# Single replacements in an antibody Fv designed against O46895

Target, the protein with UniProt accession O46895: MGSNKIKNLVQYEIQDFVSLNKMDTKSHDSLNLNVSKKSRYLLHRVLTNQLINNRSGNACTKTRSEVEGGGKKPWKQKGTGNARAGSSNSPLWKGGGVTFGPKPRTFSNKTNKKERLLALTTALYLKSNNTKVINLDNLDFTNLKTRDLVIKCSNLIENYKKDQKILFVAEPTASGLWRYVKNISNVDLIYTTGLDLKKILQAHHIIFTCKALNDVKEVFNEQ

Starting Fv, with heavy (HC) and light (LC) chains each numbered sequentially: VH: EVQLVESGGGLVKPGGSLRLSCAASGFTFDDYYMHWVRQAPGKGLEWVGEIYPSSKWTDYNEKFKSRFTISLDNSKNTLYLQMGSLRAEDTAVYYCARESFTLHDWGPGYYFDSWGQGTTVTVSS VL: DIVMTQSPDSLAVSLGERATISCKASQSVDLSVSSYMNWYQQKPGQPPKLLIYDASNRATGIPARFSGSGSGTDFTLTISSLEPEDFATYYCQQSSDWPYTFGQGTKLEIK

Predicted structure:
Amino acid sequence: MGSNKIKNLVQYEIQDFVSLNKMDTKSHDSLNLNVSKKSRYLLHRVLTNQLINNRSGNACTKTRSEVEGGGKKPWKQKGTGNARAGSSNSPLWKGGGVTFGPKPRTFSNKTNKKERLLALTTALYLKSNNTKVINLDNLDFTNLKTRDLVIKCSNLIENYKKDQKILFVAEPTASGLWRYVKNISNVDLIYTTGLDLKKILQAHHIIFTCKALNDVKEVFNEQ
Amino acid sequence: EVQLVESGGGLVKPGGSLRLSCAASGFTFDDYYMHWVRQAPGKGLEWVGEIYPSSKWTDYNEKFKSRFTISLDNSKNTLYLQMGSLRAEDTAVYYCARESFTLHDWGPGYYFDSWGQGTTVTVSS
Amino acid sequence: DIVMTQSPDSLAVSLGERATISCKASQSVDLSVSSYMNWYQQKPGQPPKLLIYDASNRATGIPARFSGSGSGTDFTLTISSLEPEDFATYYCQQSSDWPYTFGQGTKLEIK
Repeated sequence: MGSNKIKNLVQYEIQDFVSLNKMDTKSHDSLNLNVSKKSRYLLHRVLTNQLINNRSGNACTKTRSEVEGGGKKPWKQKGTGNARAGSSNSPLWKGGGVTFGPKPRTFSNKTNKKERLLALTTALYLKSNNTKVINLDNLDFTNLKTRDLVIKCSNLIENYKKDQKILFVAEPTASGLWRYVKNISNVDLIYTTGLDLKKILQAHHIIFTCKALNDVKEVFNEQ
Repeated sequence: EVQLVESGGGLVKPGGSLRLSCAASGFTFDDYYMHWVRQAPGKGLEWVGEIYPSSKWTDYNEKFKSRFTISLDNSKNTLYLQMGSLRAEDTAVYYCARESFTLHDWGPGYYFDSWGQGTTVTVSS
Repeated sequence: DIVMTQSPDSLAVSLGERATISCKASQSVDLSVSSYMNWYQQKPGQPPKLLIYDASNRATGIPARFSGSGSGTDFTLTISSLEPEDFATYYCQQSSDWPYTFGQGTKLEIK
């Protein structure tokens, strides 16, 4: 698994979000991205796990106890005897069952973290030609209107179409940006503290802030 | 209307090289995985490899990886297959194909929803 | 690589009759809730044409007489009542893992 990845350097031109057509001083930044050799297989598996986990949470509150709570699935029902058999009737119940040791779950979490990180870097690499980096330092959030944000996005992205999804990736301290993004149906925002594979894949265009790009360098260095 | 038009096939001697082209129109070229699939005379279909136009990431059937290179020109919406060290068994019709899958829509499947008409490569002394 | 084996290699069937083609994968092509098995039709001198995707879904414009079924390793393409335009070669193809692989083909001929 670890030998099934390739490290790629991706370079980005940094653009000033306020004055997109005035690039007086051009600067660049870059990411080293690990890319899985079986990129779509990995992305499919990790994304499917993300979607299943989201549905399980919803099902627990709405439908899981009735239908998908496992009671009606023949092969799972026959294999889950500890849920039926022993919890209330046996002195050994706390000592028995498949939910004992957190060790398998802890061990699985380490594997999932490595796979999720590789999926994130793989997805970002595959989207690299549709990724822009902007400098927000000169943006005045107090005078920004939703319409202005839409116009600036349309100027930033060549051949922009309003049915395309835009994802901003911002540092956590850029809280002013989300107030405007939330009102635009085709624009979404994630923070570097909560990178989300589904949103990255769904986006037609990804826009990093400069500070967010620096943050993800730290996140991806743990690979 | 999705259209894929291959060209560049022909007669070539063993050990020679050839570059095939596939002109694409009617869809957003950058969004779809593009593939090469070949068919030897009287034989079945064989997957050669794929490319994702946005990143130019490629993956190949290991059988061809040392001799074949997939590339593209985004400005011309054109896919290429560079073939080197050609052998008689490389004689085939070469198709380009679009896969239905996009990174934006992880829907039900991975299948080839559009095919070109193919271009014939003959490797012969 | 996942090896795809079709049977029969050729099949002769009368117009209006039912045709059944099977495809067996060397390992499961199921991923999550889907079976990544596709079927293509190819007539002489033409490129392949998608019939069925994900084991059982008809592609746009494919007549209802074509149906697919199966899961795991065993899949079937059924043509319920043959028409003259159905005489062609049929290929199964798995897309669950790379490289994508095709069956060897089944030639359907008029009896």

All structures and binding effects here are a model's predictions, presumably reasonable but not measured.

## Mutant 1: HC S54Y

HC S54, in CDR-H2, hydrogen-bonds to N130 in a target loop. The replacement puts its hydroxyl at the end of a large aromatic ring. According to the structural model, HC S54Y decreases binding to the target, so the parent sequence stands.

The mutant cannot be placed reliably, leaving its contacts unknown. Tyrosine is probably too long to reproduce the close hydrogen bond that serine makes.

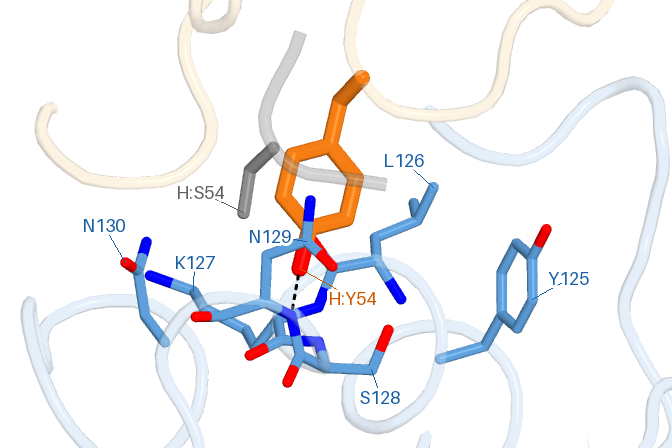
HC S54Y, with the old side chain in gray, the new one in orange and target residues Y125 through N130 in blue. These views use one predicted model apiece and draw its polar contacts as dashes; the text counts only contacts that most of the models share.

## Mutant 2: HC W57T

HC W57, also in CDR-H2, lies against target strand residues I6 and V35 and helix residues Y125 and L126. When HC W57T is modeled, the complex with the target is strongly destabilized, and tryptophan stays.

No trustworthy binding geometry emerges. A broad indole can bridge these hydrophobic side chains, and a small, polar threonine presumably cannot cover the same surface.

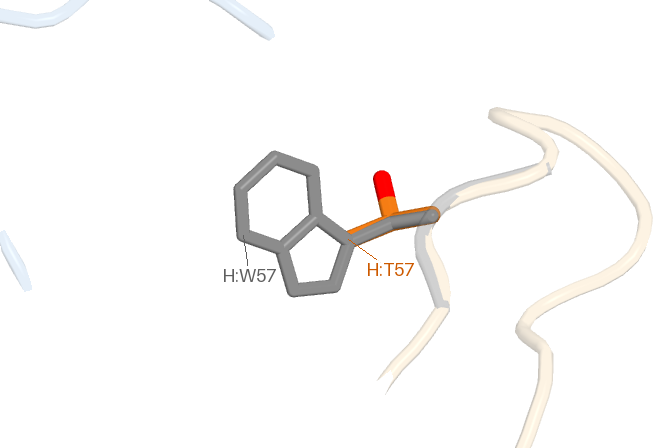
HC W57T, with the old binder laid onto the new pose and no target residue close enough to draw.

## Mutant 3: HC K56A

HC K56 sits between contacting residues of CDR-H2 but has no lasting target contact itself. For this binder, HC K56A is predicted to be binding-neutral, and it is not carried forward.

Alanine has no steady partner either, though the pose shifts. The backbones of HC S54 and S55 gain hydrogen bonds to target N129 and Y125, respectively, and HC D105 forms a salt bridge with target K72. HC Y110 loses its hydrogen bond to target H44. The lysine's charge and length appear dispensable.

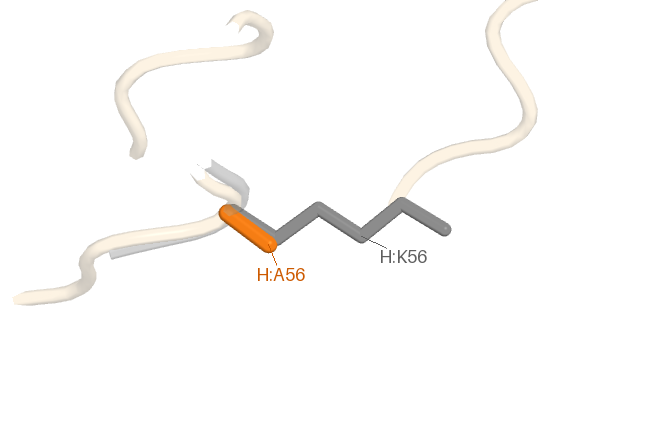
HC K56A, with the old binder superposed on the new pose and no target residue within drawing range.

## Mutant 4: HC K56G

The same lysine, with no steady target partner, now loses its side chain entirely. According to the structural model, HC K56G increases binding to the target, and it enters the parent sequence.

Glycine adds no contact of its own, but in a shifted pose the backbones of HC P53 and S54 hydrogen-bond to target N129. The bond from HC Y110 to target H44 is again lost. Since alanine also removes the charge, the likelier explanation is glycine's backbone freedom, which may let CDR-H2 settle against the target loop.

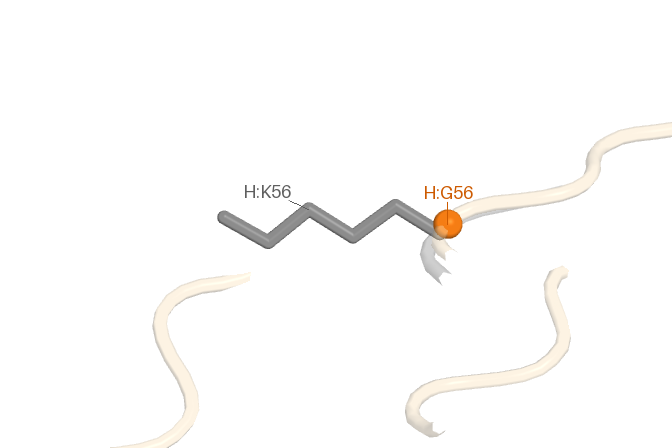
HC K56G, with the old binder overlaid on the new pose and no target residue near enough to show.

## Mutant 5: HC L103V

HC L103, in CDR-H3, nestles against target helix residues L126, K127 and L201. Valine is also hydrophobic, but shorter and branched nearer the backbone. When HC L103V is modeled, the complex is greatly destabilized, so leucine is retained.

The model finds no dependable pose. The patch probably requires leucine's reach and shape as well as its hydrophobicity.

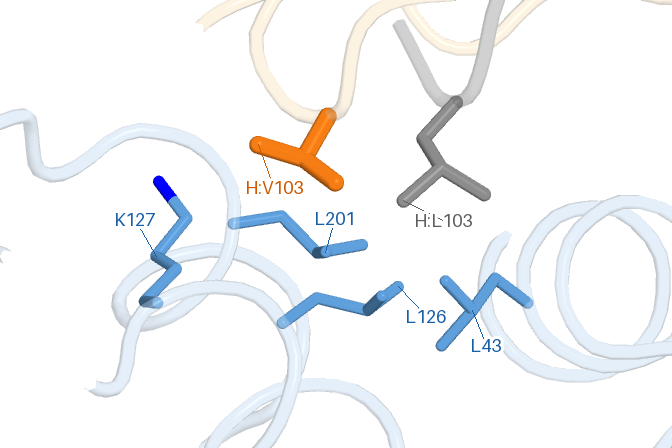
HC L103V beside target L43, L126, K127 and L201.

## Mutant 6: LC L31Y

LC L31, in CDR-L1, rests against Y41 on a target helix. For this binder, LC L31Y is predicted to help binding, and it joins HC K56G in the parent sequence.

The tyrosine keeps the packing against target Y41 and adds a hydrogen bond to that residue's backbone. A ring tipped with a hydroxyl likely suits this spot because it can serve both a nonpolar surface and a polar main chain.

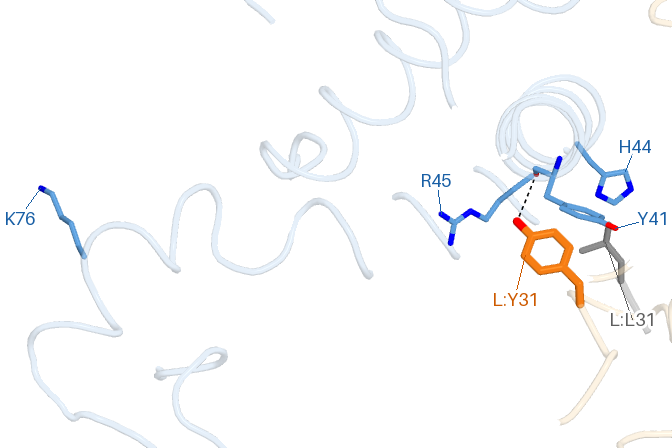
LC L31Y with target Y41, H44, R45 and K76.

## Mutant 7: HC H104M

In the parent sequence, HC H104 of CDR-H3 touches target Q202 and H204, where a helix gives way to a loop. According to the structural model, HC H104M leaves binding essentially unaffected, and it is not adopted.

Methionine touches the same pair. Gains elsewhere include a salt bridge from HC D59 to target K37, while HC W57 loses contact with target I6, V35 and K37. A flexible, nonpolar side chain seems an adequate substitute, and the distant changes may offset one another.

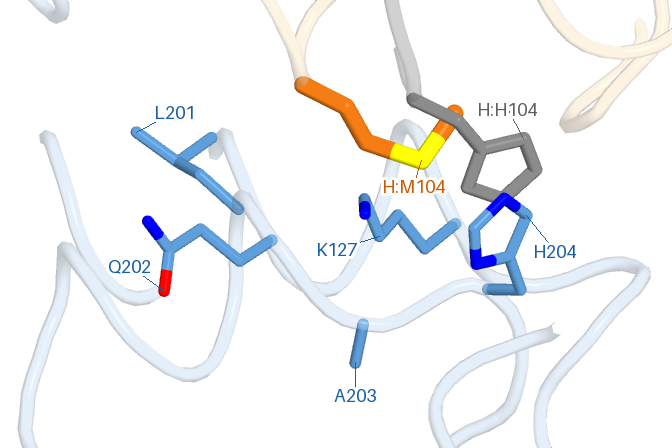
HC H104M near target K127 and L201 through H204.

## Mutant 8: LC S96V

LC S96, in CDR-L3, hydrogen-bonds to target Y41 through its backbone. When LC S96V is modeled, the complex is about as stable as before, and serine stays.

Valine preserves that bond and adds packing against target Y41. Elsewhere, HC W106 gains contact with target E68, while HC K65 approaches the like-charged target K37. A main-chain bond needs no particular side chain, which probably explains the tolerance.

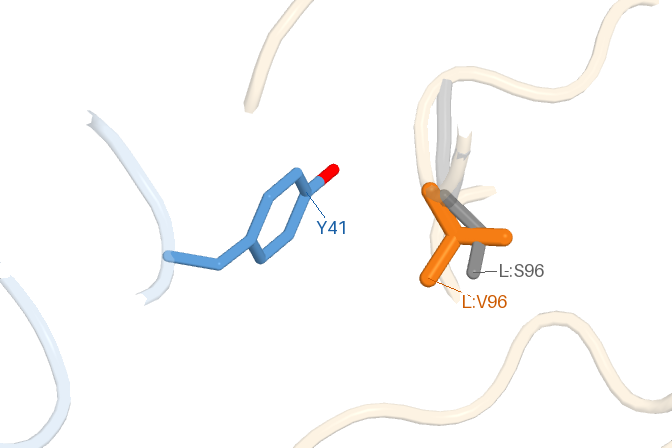
LC S96V next to target Y41, with the old binder laid onto the new pose.

## Mutant 9: LC Y31M

LC Y31 lies against target Y41 and hydrogen-bonds to its backbone. Methionine has neither the ring nor the hydroxyl. For this binder, LC Y31M is expected to hinder binding, so the parent sequence keeps tyrosine.

Methionine touches target Y41, H44 and F100 but makes no hydrogen bond. Among other rearrangements, HC Y33 loses its bond to target S39, and HC Y110 its packing against target R40 and Y41. Leucine and methionine both trail tyrosine, suggesting that nonpolar contact alone does not make up for the backbone bond.

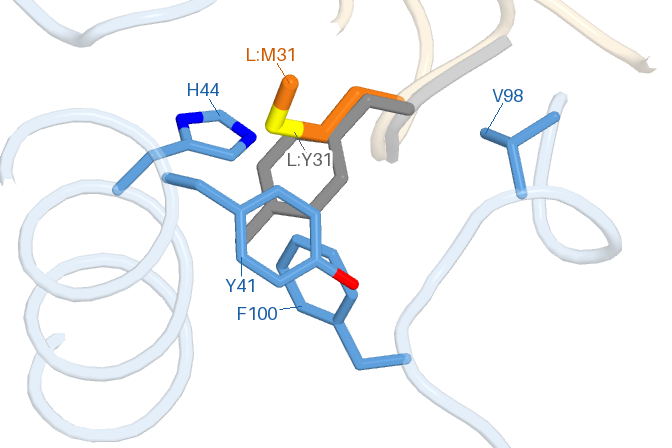
LC Y31M among target Y41, H44, V98 and F100, with the old binder superposed on the new pose.

## Mutant 10: HC H104Y

HC H104, still against target Q202 and H204, is exchanged for a larger aromatic residue. According to the structural model, HC H104Y increases binding to the target, and it is carried into the parent sequence.

Tyrosine has the same partners, so the contacts do not explain the gain. Its broader ring may cover them better than either histidine or methionine does.

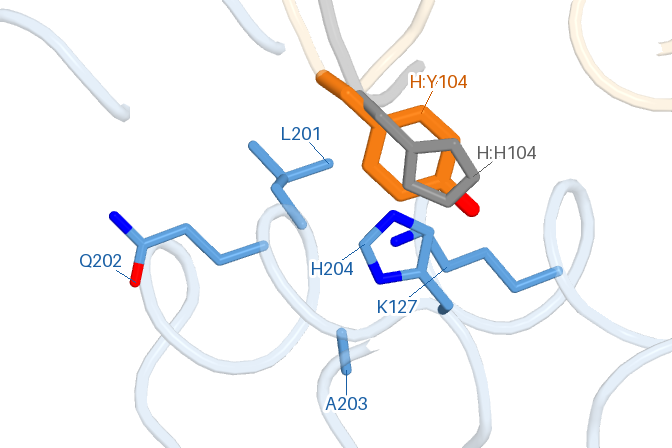
HC H104Y alongside target K127, L201, Q202, A203 and H204.

## Mutant 11: HC S55N

HC S55, in CDR-H2, sits against target Y125 and L126. Asparagine is also polar but carries a bulkier amide. When HC S55N is modeled, the complex is severely destabilized, and the replacement is dropped.

Asparagine only grazes target Y125, L126, S128 and N129, and the pose shifts. New contacts form elsewhere, but HC P53 and S54 lose backbone bonds to target N129, and HC W57 leaves target I6. The extra bulk probably keeps CDR-H2 from seating closely.

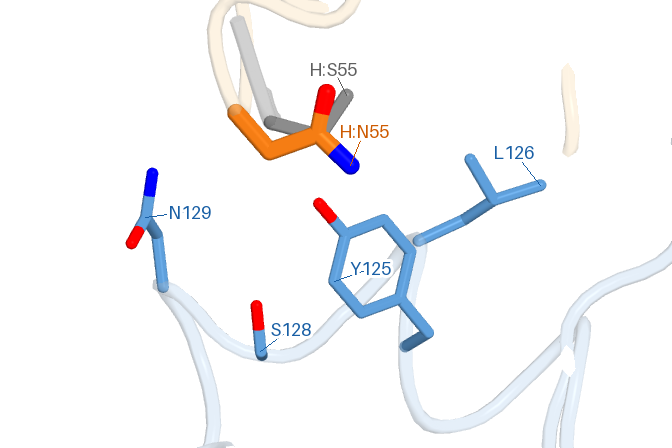
HC S55N with target Y125, L126, S128 and N129, the old binder overlaid on the new pose.

## Mutant 12: HC S54T

HC S54 now hydrogen-bonds to target N129 through its backbone, as well as to target N130. Threonine keeps the hydroxyl and adds a methyl group. For this binder, HC S54T is predicted to hinder binding, and serine remains.

In a shifted pose, threonine touches target K127 and makes none of those bonds. HC Y32 gains a hydrogen bond to target R84, but HC P53 and LC Y31 lose theirs to target N129 and Y41, respectively. With tyrosine also unfavorable, this position appears to need serine's small size along with its hydroxyl.

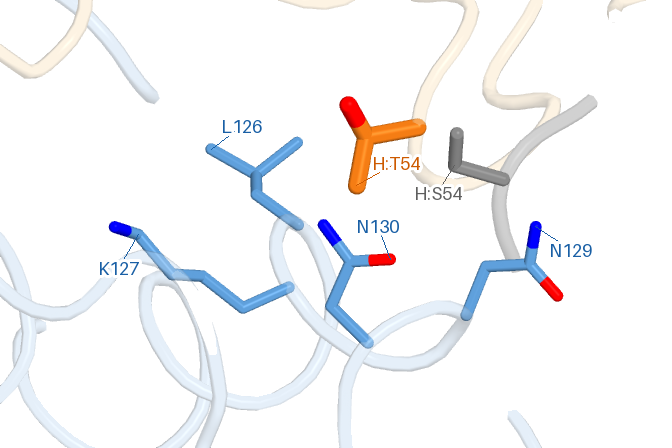
HC S54T near target L126, K127, N129 and N130.

## Mutant 13: LC S96F

LC S96, whose backbone bonds to target Y41, receives a large aromatic side chain. According to the structural model, LC S96F leaves binding about the same, and the parent sequence is unchanged.

The backbone bond survives, as it does with valine. LC Y31 loses its hold on target Y41, while new contacts include a salt bridge from LC D30 to target K94 and packing of HC W106 against target W75. These changes may roughly cancel.

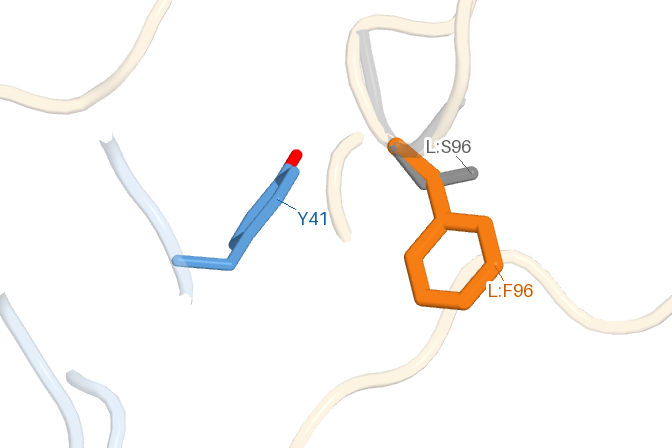
LC S96F beside target Y41, with the old binder laid onto the new pose.

## Mutant 14: HC Y52R

HC Y52, in CDR-H2, presses against target L126. The replacement trades its ring for a long, positively charged side chain. When HC Y52R is modeled, the complex is strongly destabilized, so tyrosine is kept.

The mutant's placement is too uncertain to yield contacts. Arginine is likely a poor match for a leucine surface, where its charge would be costly to bury.

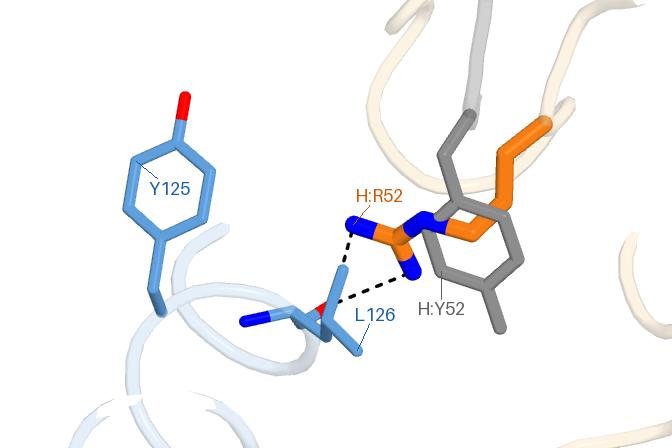
HC Y52R with target Y125 and L126.

## The best design and what the target favors

The best design carries HC K56G, HC H104Y and LC L31Y. It is predicted to bind far better than the start, with moderate confidence in the modeled interface.

Its sequence: VH: EVQLVESGGGLVKPGGSLRLSCAASGFTFDDYYMHWVRQAPGKGLEWVGEIYPSSGWTDYNEKFKSRFTISLDNSKNTLYLQMGSLRAEDTAVYYCARESFTLYDWGPGYYFDSWGQGTTVTVSS VL: DIVMTQSPDSLAVSLGERATISCKASQSVDYSVSSYMNWYQQKPGQPPKLLIYDASNRATGIPARFSGSGSGTDFTLTISSLEPEDFATYYCQQSSDWPYTFGQGTKLEIK

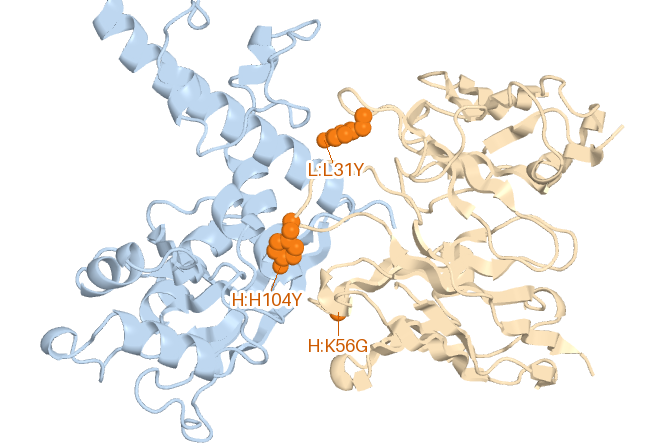
The whole final complex, with the target in pale blue, the binder in pale orange and the side chains that differ from the start as orange spheres.

The predictions favor well-fitted hydrophobic cover around target Y125 and L126: tyrosine at HC 52, tryptophan at HC 57 reaching target I6 and V35, and leucine at HC 103 reaching target L201. Beside the target's N129 and N130 loop, they favor a compact CDR-H2, with serines at HC 54 and 55 and glycine at HC 56. Tyrosine is the best residue tried at both HC 104, against target Q202 and H204, and LC 31, against target Y41.

The model also pairs HC E50 and E99 with target R40, and LC D97 with target K38. HC W106 covers target L43, H44, L47 and L201, while LC W98 covers target K38, R40 and Y41. These acidic and aromatic residues look well matched, though no mutant tests them.

Added bulk at LC 96 brings no predicted benefit. The predictions argue against enlarging HC 54 or 55, shortening HC 57 or 103, placing a positive charge at HC 52, or giving up the hydrogen-bonding ring at LC 31.